A tryptophan in a helix marks the binding site on the target, an acetylxylan esterase from Sordariomycetes; most of the surrounding surface consists of loops. Variants of an 82-residue minibinder were ranked against this site. All structures and binding effects described here were computed rather than measured and, however reasonable, remain predictions.

Target sequence: MKPLSLATIFLVGASTATSDQCQPQNCTDVHVFLVRGTNEAYPGDSVSIAKAICDDWKDCSWSSVQYPASFRPTYCSSLHAGIEALSTTVSNYSERFPQANLVLSGFSQGGQIVGDYLGRGGGQQPGATGCKQKTNPPLDPGSEVGQKIVAALMYVSPRHAANQTYNLLVGERFKSGWPREGKQLESLNRWTKILRDYCNMEDPACAGGDDWTAHTSYFELYPADAAQFVRFALCA

Starting binder sequence: MIRFRIETEDGDVIETEVDPDDSDVPLDPNEMYVAVRVYQPDIPLEDRAFFIFFVYRDENGDWVAEQVAGNKKVVKVEVEVD

A model of the two together, with the target as the first chain:
């Protein structure tokens, strides 16, 4: 945990930036919240994405949300715990560092948690043994915390919905077995400008594919895209 | 090989097989999550039937499958694991 120093506001040697774009080293604190996938050992493989994002920023840090990341005792109990943990840690960080720019990044179950945190979670998980997920309200983009979230990245979400403008890769037209729809999609889509949804068509969780090796390729292929997206969000 | 006989609520019966080296993400050696996208060459890939099954050994040592995800509701599934 880093202390934020107000002493860094004292300018000696004046700003030299004259371009129309924000320079990465001239922007303030960036913090990346990682939400790992089911059965991933803490802190999860998404650390590579956080490091790629942070390479652009002088004052950048990351943390991984502590939650079960499990099918046990139920998938929905883990989802609920993850949504509450994400909400708590984001709110606490925002209060401690009011100038921070916040980035959310969720993989698999964690991708669903990011989407549910922003856009409303809950409902009956499909399948013969599906659980009922406790509802949570959407986050208002206009709220104090909501205004500080500059990017939200969802990787291989089990709630992936087809044909959204923030959908990336060849999975753009595919949908998961439990796609976001109705009020859950409407609420999430209030965040469209800051969303990225990464899904390959071969992925079982987000696209109904049959190749689990596609499920883990994202940490090698897309850290640069994530970093560029955050750069555009902060410097636009 | 993992072979499935799947009955959907629509009354369809689907028989298919999956190579476990390509598809499983086990929780332990006797439990796996098996993804199936049904071969339906006349249907666009994004519209094909698909399932994720949790495949495990029950208390009698028999292989069982339970639907975890999919775009069609399964009412009965039988599994054999070689």
């Amino acid at each position: 945990m880093k202390p934020l120093s107000l002493a860094t506001i004292f300018l000696v040697g004046a700003s030299t930036a004259t371009s129309d774009q924000c320079q990465p080293q001239n922007c303030t604190d960036v913090h990346v919240f990682l939400v790992r996938g089911t059965n991933e050992a803490y802190p999860g493989d998404s650390v590579s994405i956080a490091k790629a994002i942070c390479d652009d920023w002088k004052d950048c840090s990351w943390s991984s949300v502590q939650y079960p990341a499990s099918f046990r005792p139920t998938y929905c109990s883990s989802l609920h715990a993850g949504i509450e943990a994400l909400s708590t840690t984001v709110s606490n960080y925002s209060e401690r560092f009011p100038q921070a720019n916040l980035v959310l990044s969720g993989f698999s179950q964690g991708g669903q948690i990011v989407g549910d945190y922003l856009g409303r979670g809950g409902g009956q998980q499909p399948g013969a043994t599906g659980c009922k997920q406790k509802t949570n309200p959407p986050l208002d983009p206009g709220s104090e915390v909501g205004q500080k979230i500059v990017a939200a990245l969802m990787y291989v979400s089990p709630r992936h919905a087809a044909n959204q403008t923030y959908n990336l890769l060849v999975g753009e037209r595919f949908k998961s077995g439990w796609p976001r729809e109705g009020k859950q999609l409407e609420s999430l889509n209030r965040w469209t400008k800051i969303l990225r949804d990464y899904c390959n068509m071969e992925d079982p969780a987000c696209a109904g594919g049959d190749d689990w090796t596609a499920h883990t390729s994202y940490f090698e292929l897309y850290p640069a895209d994530a970093a560029q997206f955050v750069r555009f969000a902060l410097c636009a | 090989m993992i072979r499935f006989r799947i009955e959907t609520e629509d009354g369809d019966v689907i028989e298919t097989e999956v190579d476990p080296d390509d598809s499983d993400v086990p929780l332990d050696p006797n439990e796996m999550y098996v993804a199936v996208r049904v071969y339906q060459p006349d249907i666009p890939l994004e519209d094909r039937a698909f399932f994720i099954f949790f495949v495990y050994r029950d208390e009698n040592g028999d292989w069982v499958a339970e639907q975890v995800a999919g775009n069609k509701k399964v009412v009965k599934v039988e599994v054999e694991v070689d």

In round 1, G70->H placed the binder far below the starting design in predicted binding. Binder G70, in strand 6, had only grazed target G177, and the variant could not be placed reliably. A bulky ring may not fit so close to the target's loops.

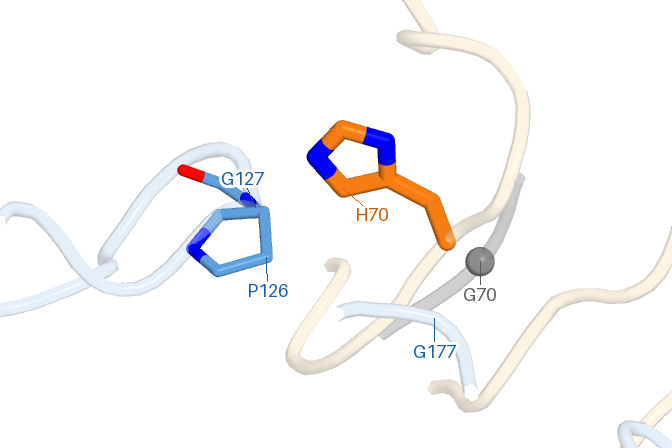
G70->H overlaid on the earlier pose near target P126, G127 and G177, with the old residue gray, the new one orange and the target blue. In every panel, a dashed line is a polar contact in that particular model; only those that persist from model to model count as bonds in the text.

In round 2, V34->F with A35->I sharply lowered predicted binding. In binder strand 4, V34 had brushed target W212, while A35 nestled against P204, D210 and W212. No dependable complex emerged. Crowding is plausible, but neither substitution could be blamed alone.

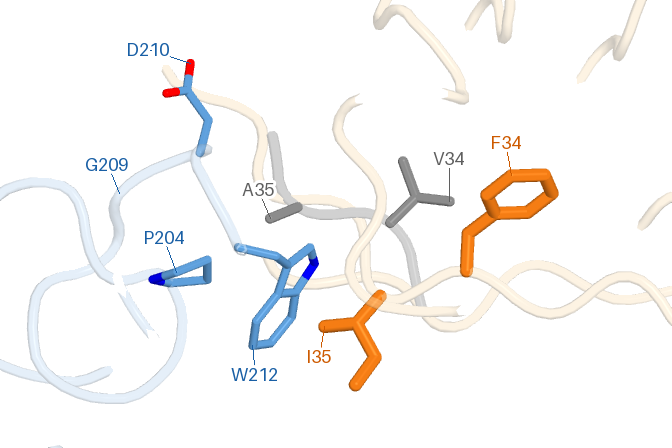
V34->F and A35->I on the earlier pose, with target P204, D210 and W212.

The binder with F50->Y, in round 3, was predicted to underperform the starting design badly. Binder F50, in strand 5, had rested against target S176, G177 and G208, and the variant had no well-defined placement. Glycines expose flat backbone that suits an aromatic ring, but there may be no room for an added hydroxyl.

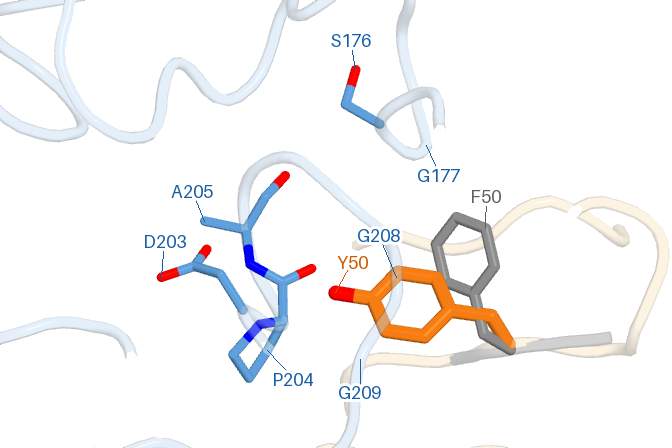
F50->Y on the earlier pose, with target S176, G177 and G208.

The F50->L variant of round 4, set against the starting design, was a far weaker predicted binder. Its position on the target was uncertain. Leucine is hydrophobic but shorter and not flat, suggesting that shape mattered as well as hydrophobicity.

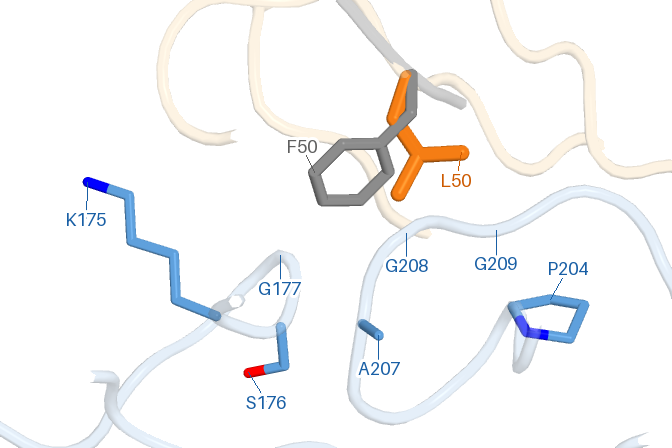
F50->L on the earlier pose, beside target S176, G177 and G208.

Round 5 ranked R37->Y far below the starting design in predicted affinity. Binder R37, in strand 4, had hydrogen-bonded to the backbone of target M201, A207 and G208 and leaned on D210. The variant gave no trustworthy arrangement, probably because tyrosine cannot reproduce arginine's fan of hydrogen-bond donors.

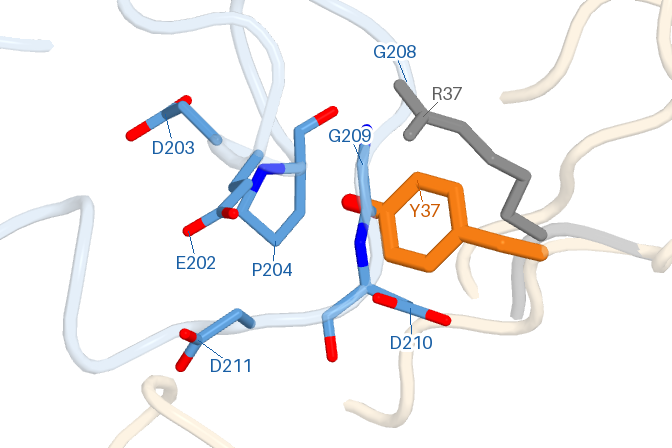
R37->Y on the earlier pose, with target P204, G208 and D210.

In round 6, F50->I with I52->M greatly reduced expected binding. Binder I52, also in strand 5, had lain against target P204 and W212. The pair removed the aromatic ring and replaced a branched side chain with a flexible one; no reliable structure resulted, and the effects could not be separated.

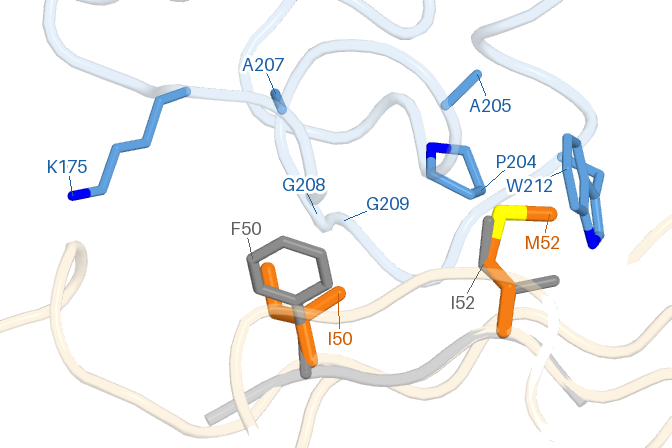
F50->I and I52->M on the earlier pose, with target P204, G208 and W212.

The binder with E66->L, in round 7, fell far short of the starting design in computed binding. Binder E66, in strand 6, had made only glancing contact with target T129. The variant could not be positioned with confidence, a loss that so slight a contact did not explain.

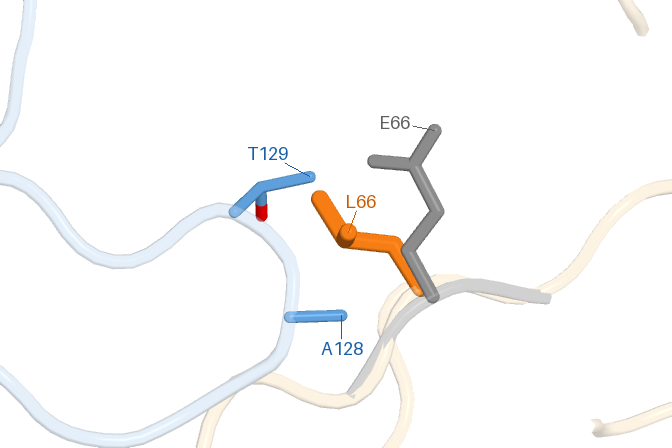
E66->L on the earlier pose, with target A128 and T129.

The A69->T variant of round 8 was a stronger predicted binder than the starting design and became the best design so far. Binder A69, in strand 6, had no consistent target contact, whereas threonine lightly met P126, G177 and W178. Elsewhere, binder R37 gained contact with target F174, and binder L45 lost contact with M201. The slightly larger side chain may have filled a gap between the target's loops.

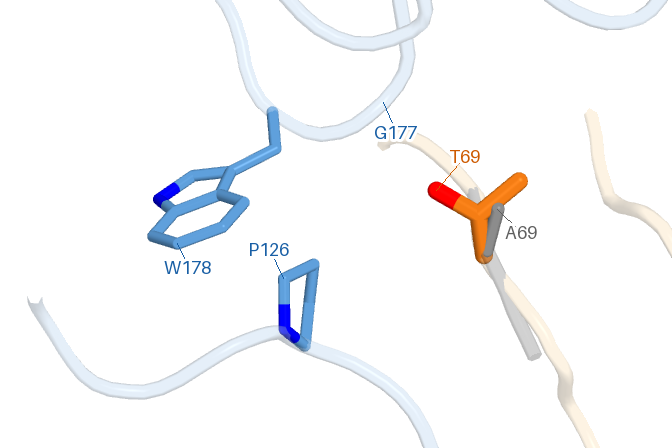
A69->T with target P126, G177 and W178.

Round 9 added V36->T and F50->Q to the T69 design and put predicted binding far below it. Binder V36, in strand 4, had not steadily touched the target, and the variant's placement was unresolved. Losing the F50 ring was a likely cause, although threonine may also have disturbed the binder's fold.

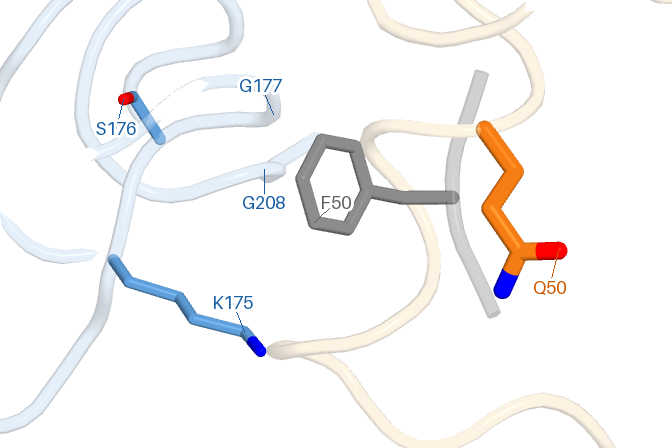
F50->Q with target K175, S176, G177 and G208.

In round 10, D24->Y steeply lowered modelled binding. Binder D24, in strand 3, had skimmed target W212 and T213. No credible complex was obtained, perhaps because tyrosine was too large to sit beside this helix.

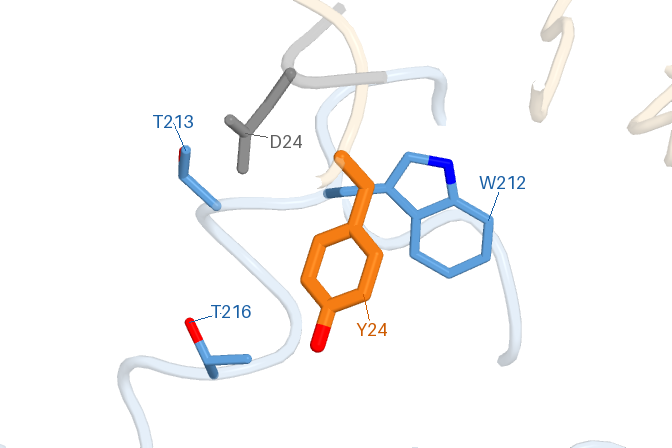
D24->Y on the earlier pose, with target W212, T213 and T216.

The binder with G70->M, in round 11, was predicted to underperform the best design so far. Methionine pressed against target G127, where glycine had just reached G177, and binder Y33 gained contact with target W212. However, binder R37 lost its contact with D210, and binder Q67 lost its backbone hydrogen bond with A128. As with histidine, added bulk may have disturbed the seating of strand 6.

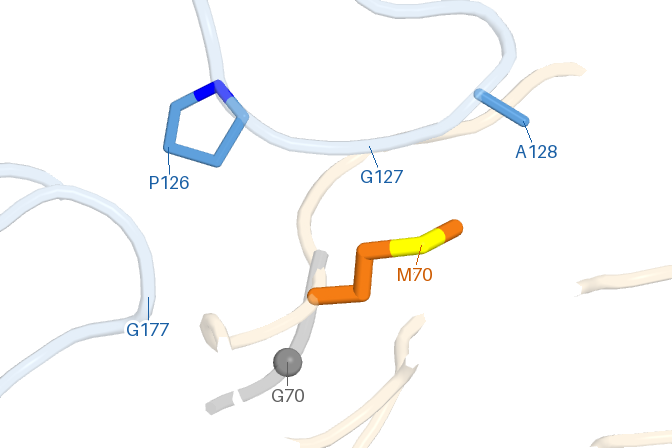
G70->M with target P126, G127, A128 and G177.

The A35->M variant of round 12 was a far weaker predicted binder than the best design so far. It yielded no reliable bound structure. This single substitution suggested that the space bounded by target P204, D210 and W212 accepts a methyl group but little more.

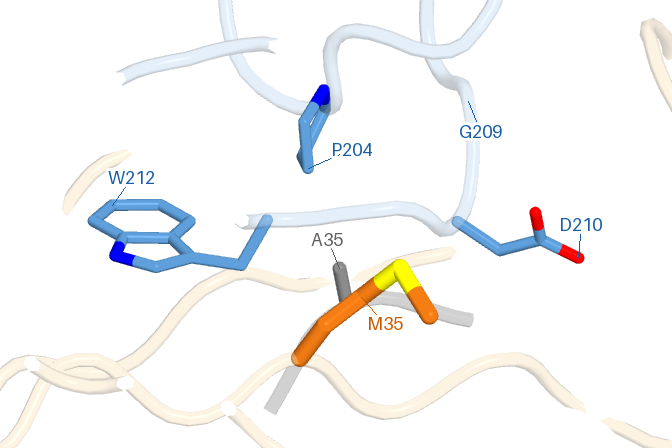
A35->M with target P204, G209, D210 and W212.

Round 13 placed D24->A above the best design so far in predicted binding, and it was carried forward with T69. Alanine still grazed target W212 but no longer T213. Binder D22 gained a backbone-to-backbone hydrogen bond with W212, and binder S23 bonded to the backbone of D210, although D22 now lay near the like charge of target D211. A small, neutral residue may have let the adjoining binder loop settle closer, consistent with the tyrosine result.

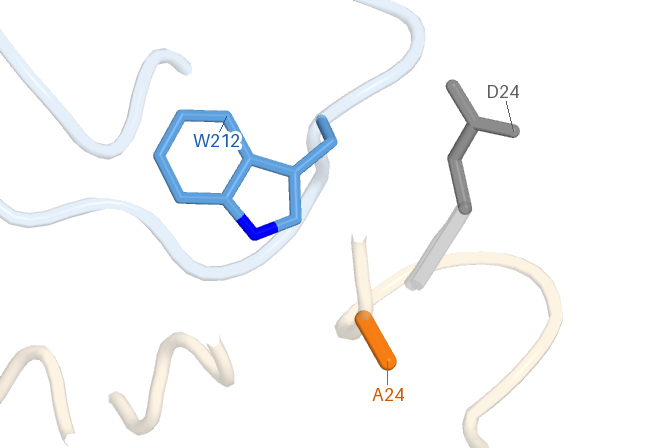
D24->A beside target W212, with the old binder overlaid on the new pose.

In round 14, R37->N with F50->H cut predicted binding severely. The variant had no convincing placement. Asparagine is probably too short to span the target backbone at M201, A207 and G208, and histidine offers S176 and G177 a smaller, more polar ring; either change could have been responsible.

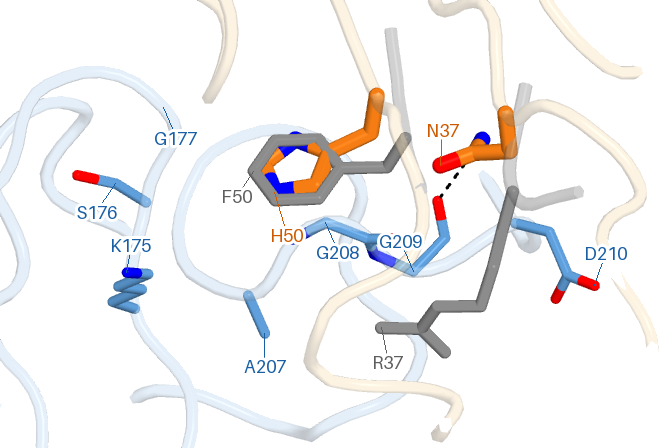
R37->N and F50->H with target S176, G177, A207, G208 and D210.

The binder with F50->S, in round 15, trailed the best design so far by a wide margin in expected affinity. Serine retained contact with target G208 but lost S176 and G177, suggesting that it was too small to bridge the two loops as phenylalanine had.

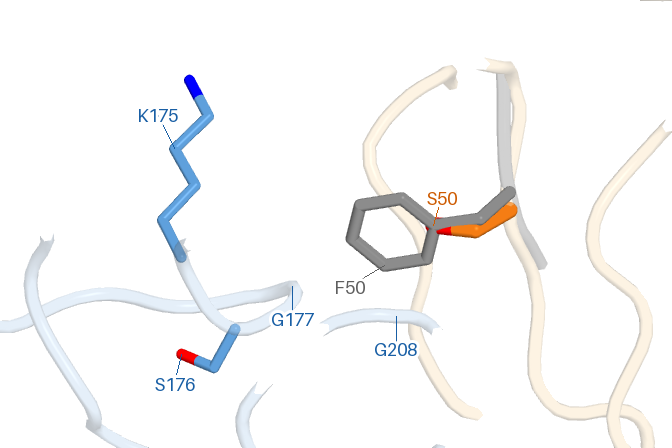
F50->S with target K175, S176, G177 and G208.

The round 16 variant, carrying D22->K and Y33->L, was a stronger predicted binder than the best design so far, and both substitutions were kept. In the binder loop, K22 removed the like-charge pairing with target D211, lay along D210 and D211, formed a salt bridge with D210 and preserved the backbone bond with W212. In strand 4, L33 maintained tyrosine's contact with target F71 and added contact with W212, including a hydrogen bond from its own backbone. Binder L27 also reached F71. Better charge pairing and closer hydrophobic fit may both have contributed, but neither substitution was tested alone.

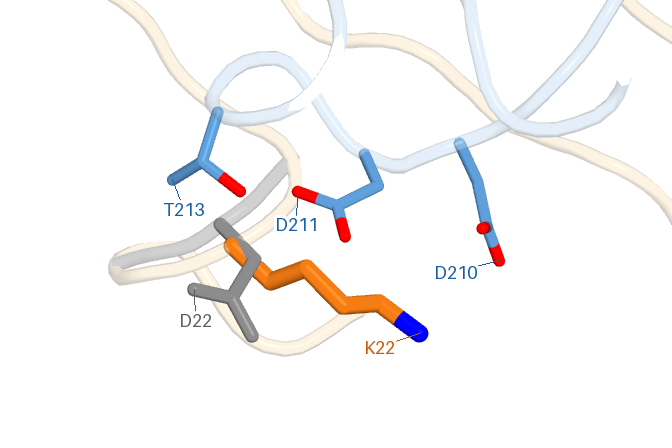
D22->K with target D210, D211 and T213.

The best design overall combined D22->K, D24->A, Y33->L and A69->T. Its predicted binding was far better than that of the starting design, and its interface was modelled with confidence.

Final binder sequence: MIRFRIETEDGDVIETEVDPDKSAVPLDPNEMLVAVRVYQPDIPLEDRAFFIFFVYRDENGDWVAEQVTGNKKVVKVEVEVD

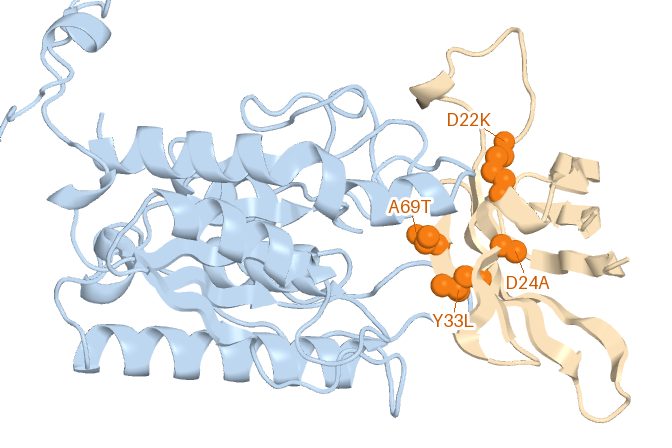
The final complex, with the target pale blue, the binder pale orange and the side chains that differ from the start as orange spheres.

Overall, the predictions favored a binder with arginine at 37 to bond to the target backbone at M201, A207 and G208, and phenylalanine at 50 to cover S176, G177 and G208. Hydrophobic binder residues V25, L33, A35 and I52 surrounded target W212, while L27 and L33 met F71. Binder K22, E31 and E46 supplied opposite charges to target D210, R72 and R173, respectively, and binder Q67 paired its backbone with that of A128.

The predictions also favored alanine at binder positions 24 and 35, threonine at 69 and glycine at 70. They argued against bulk at 24, 35 or 70, leucine in place of E66, possibly an acidic residue at 22, and replacing R37 or F50, even, for F50, with a close chemical relative.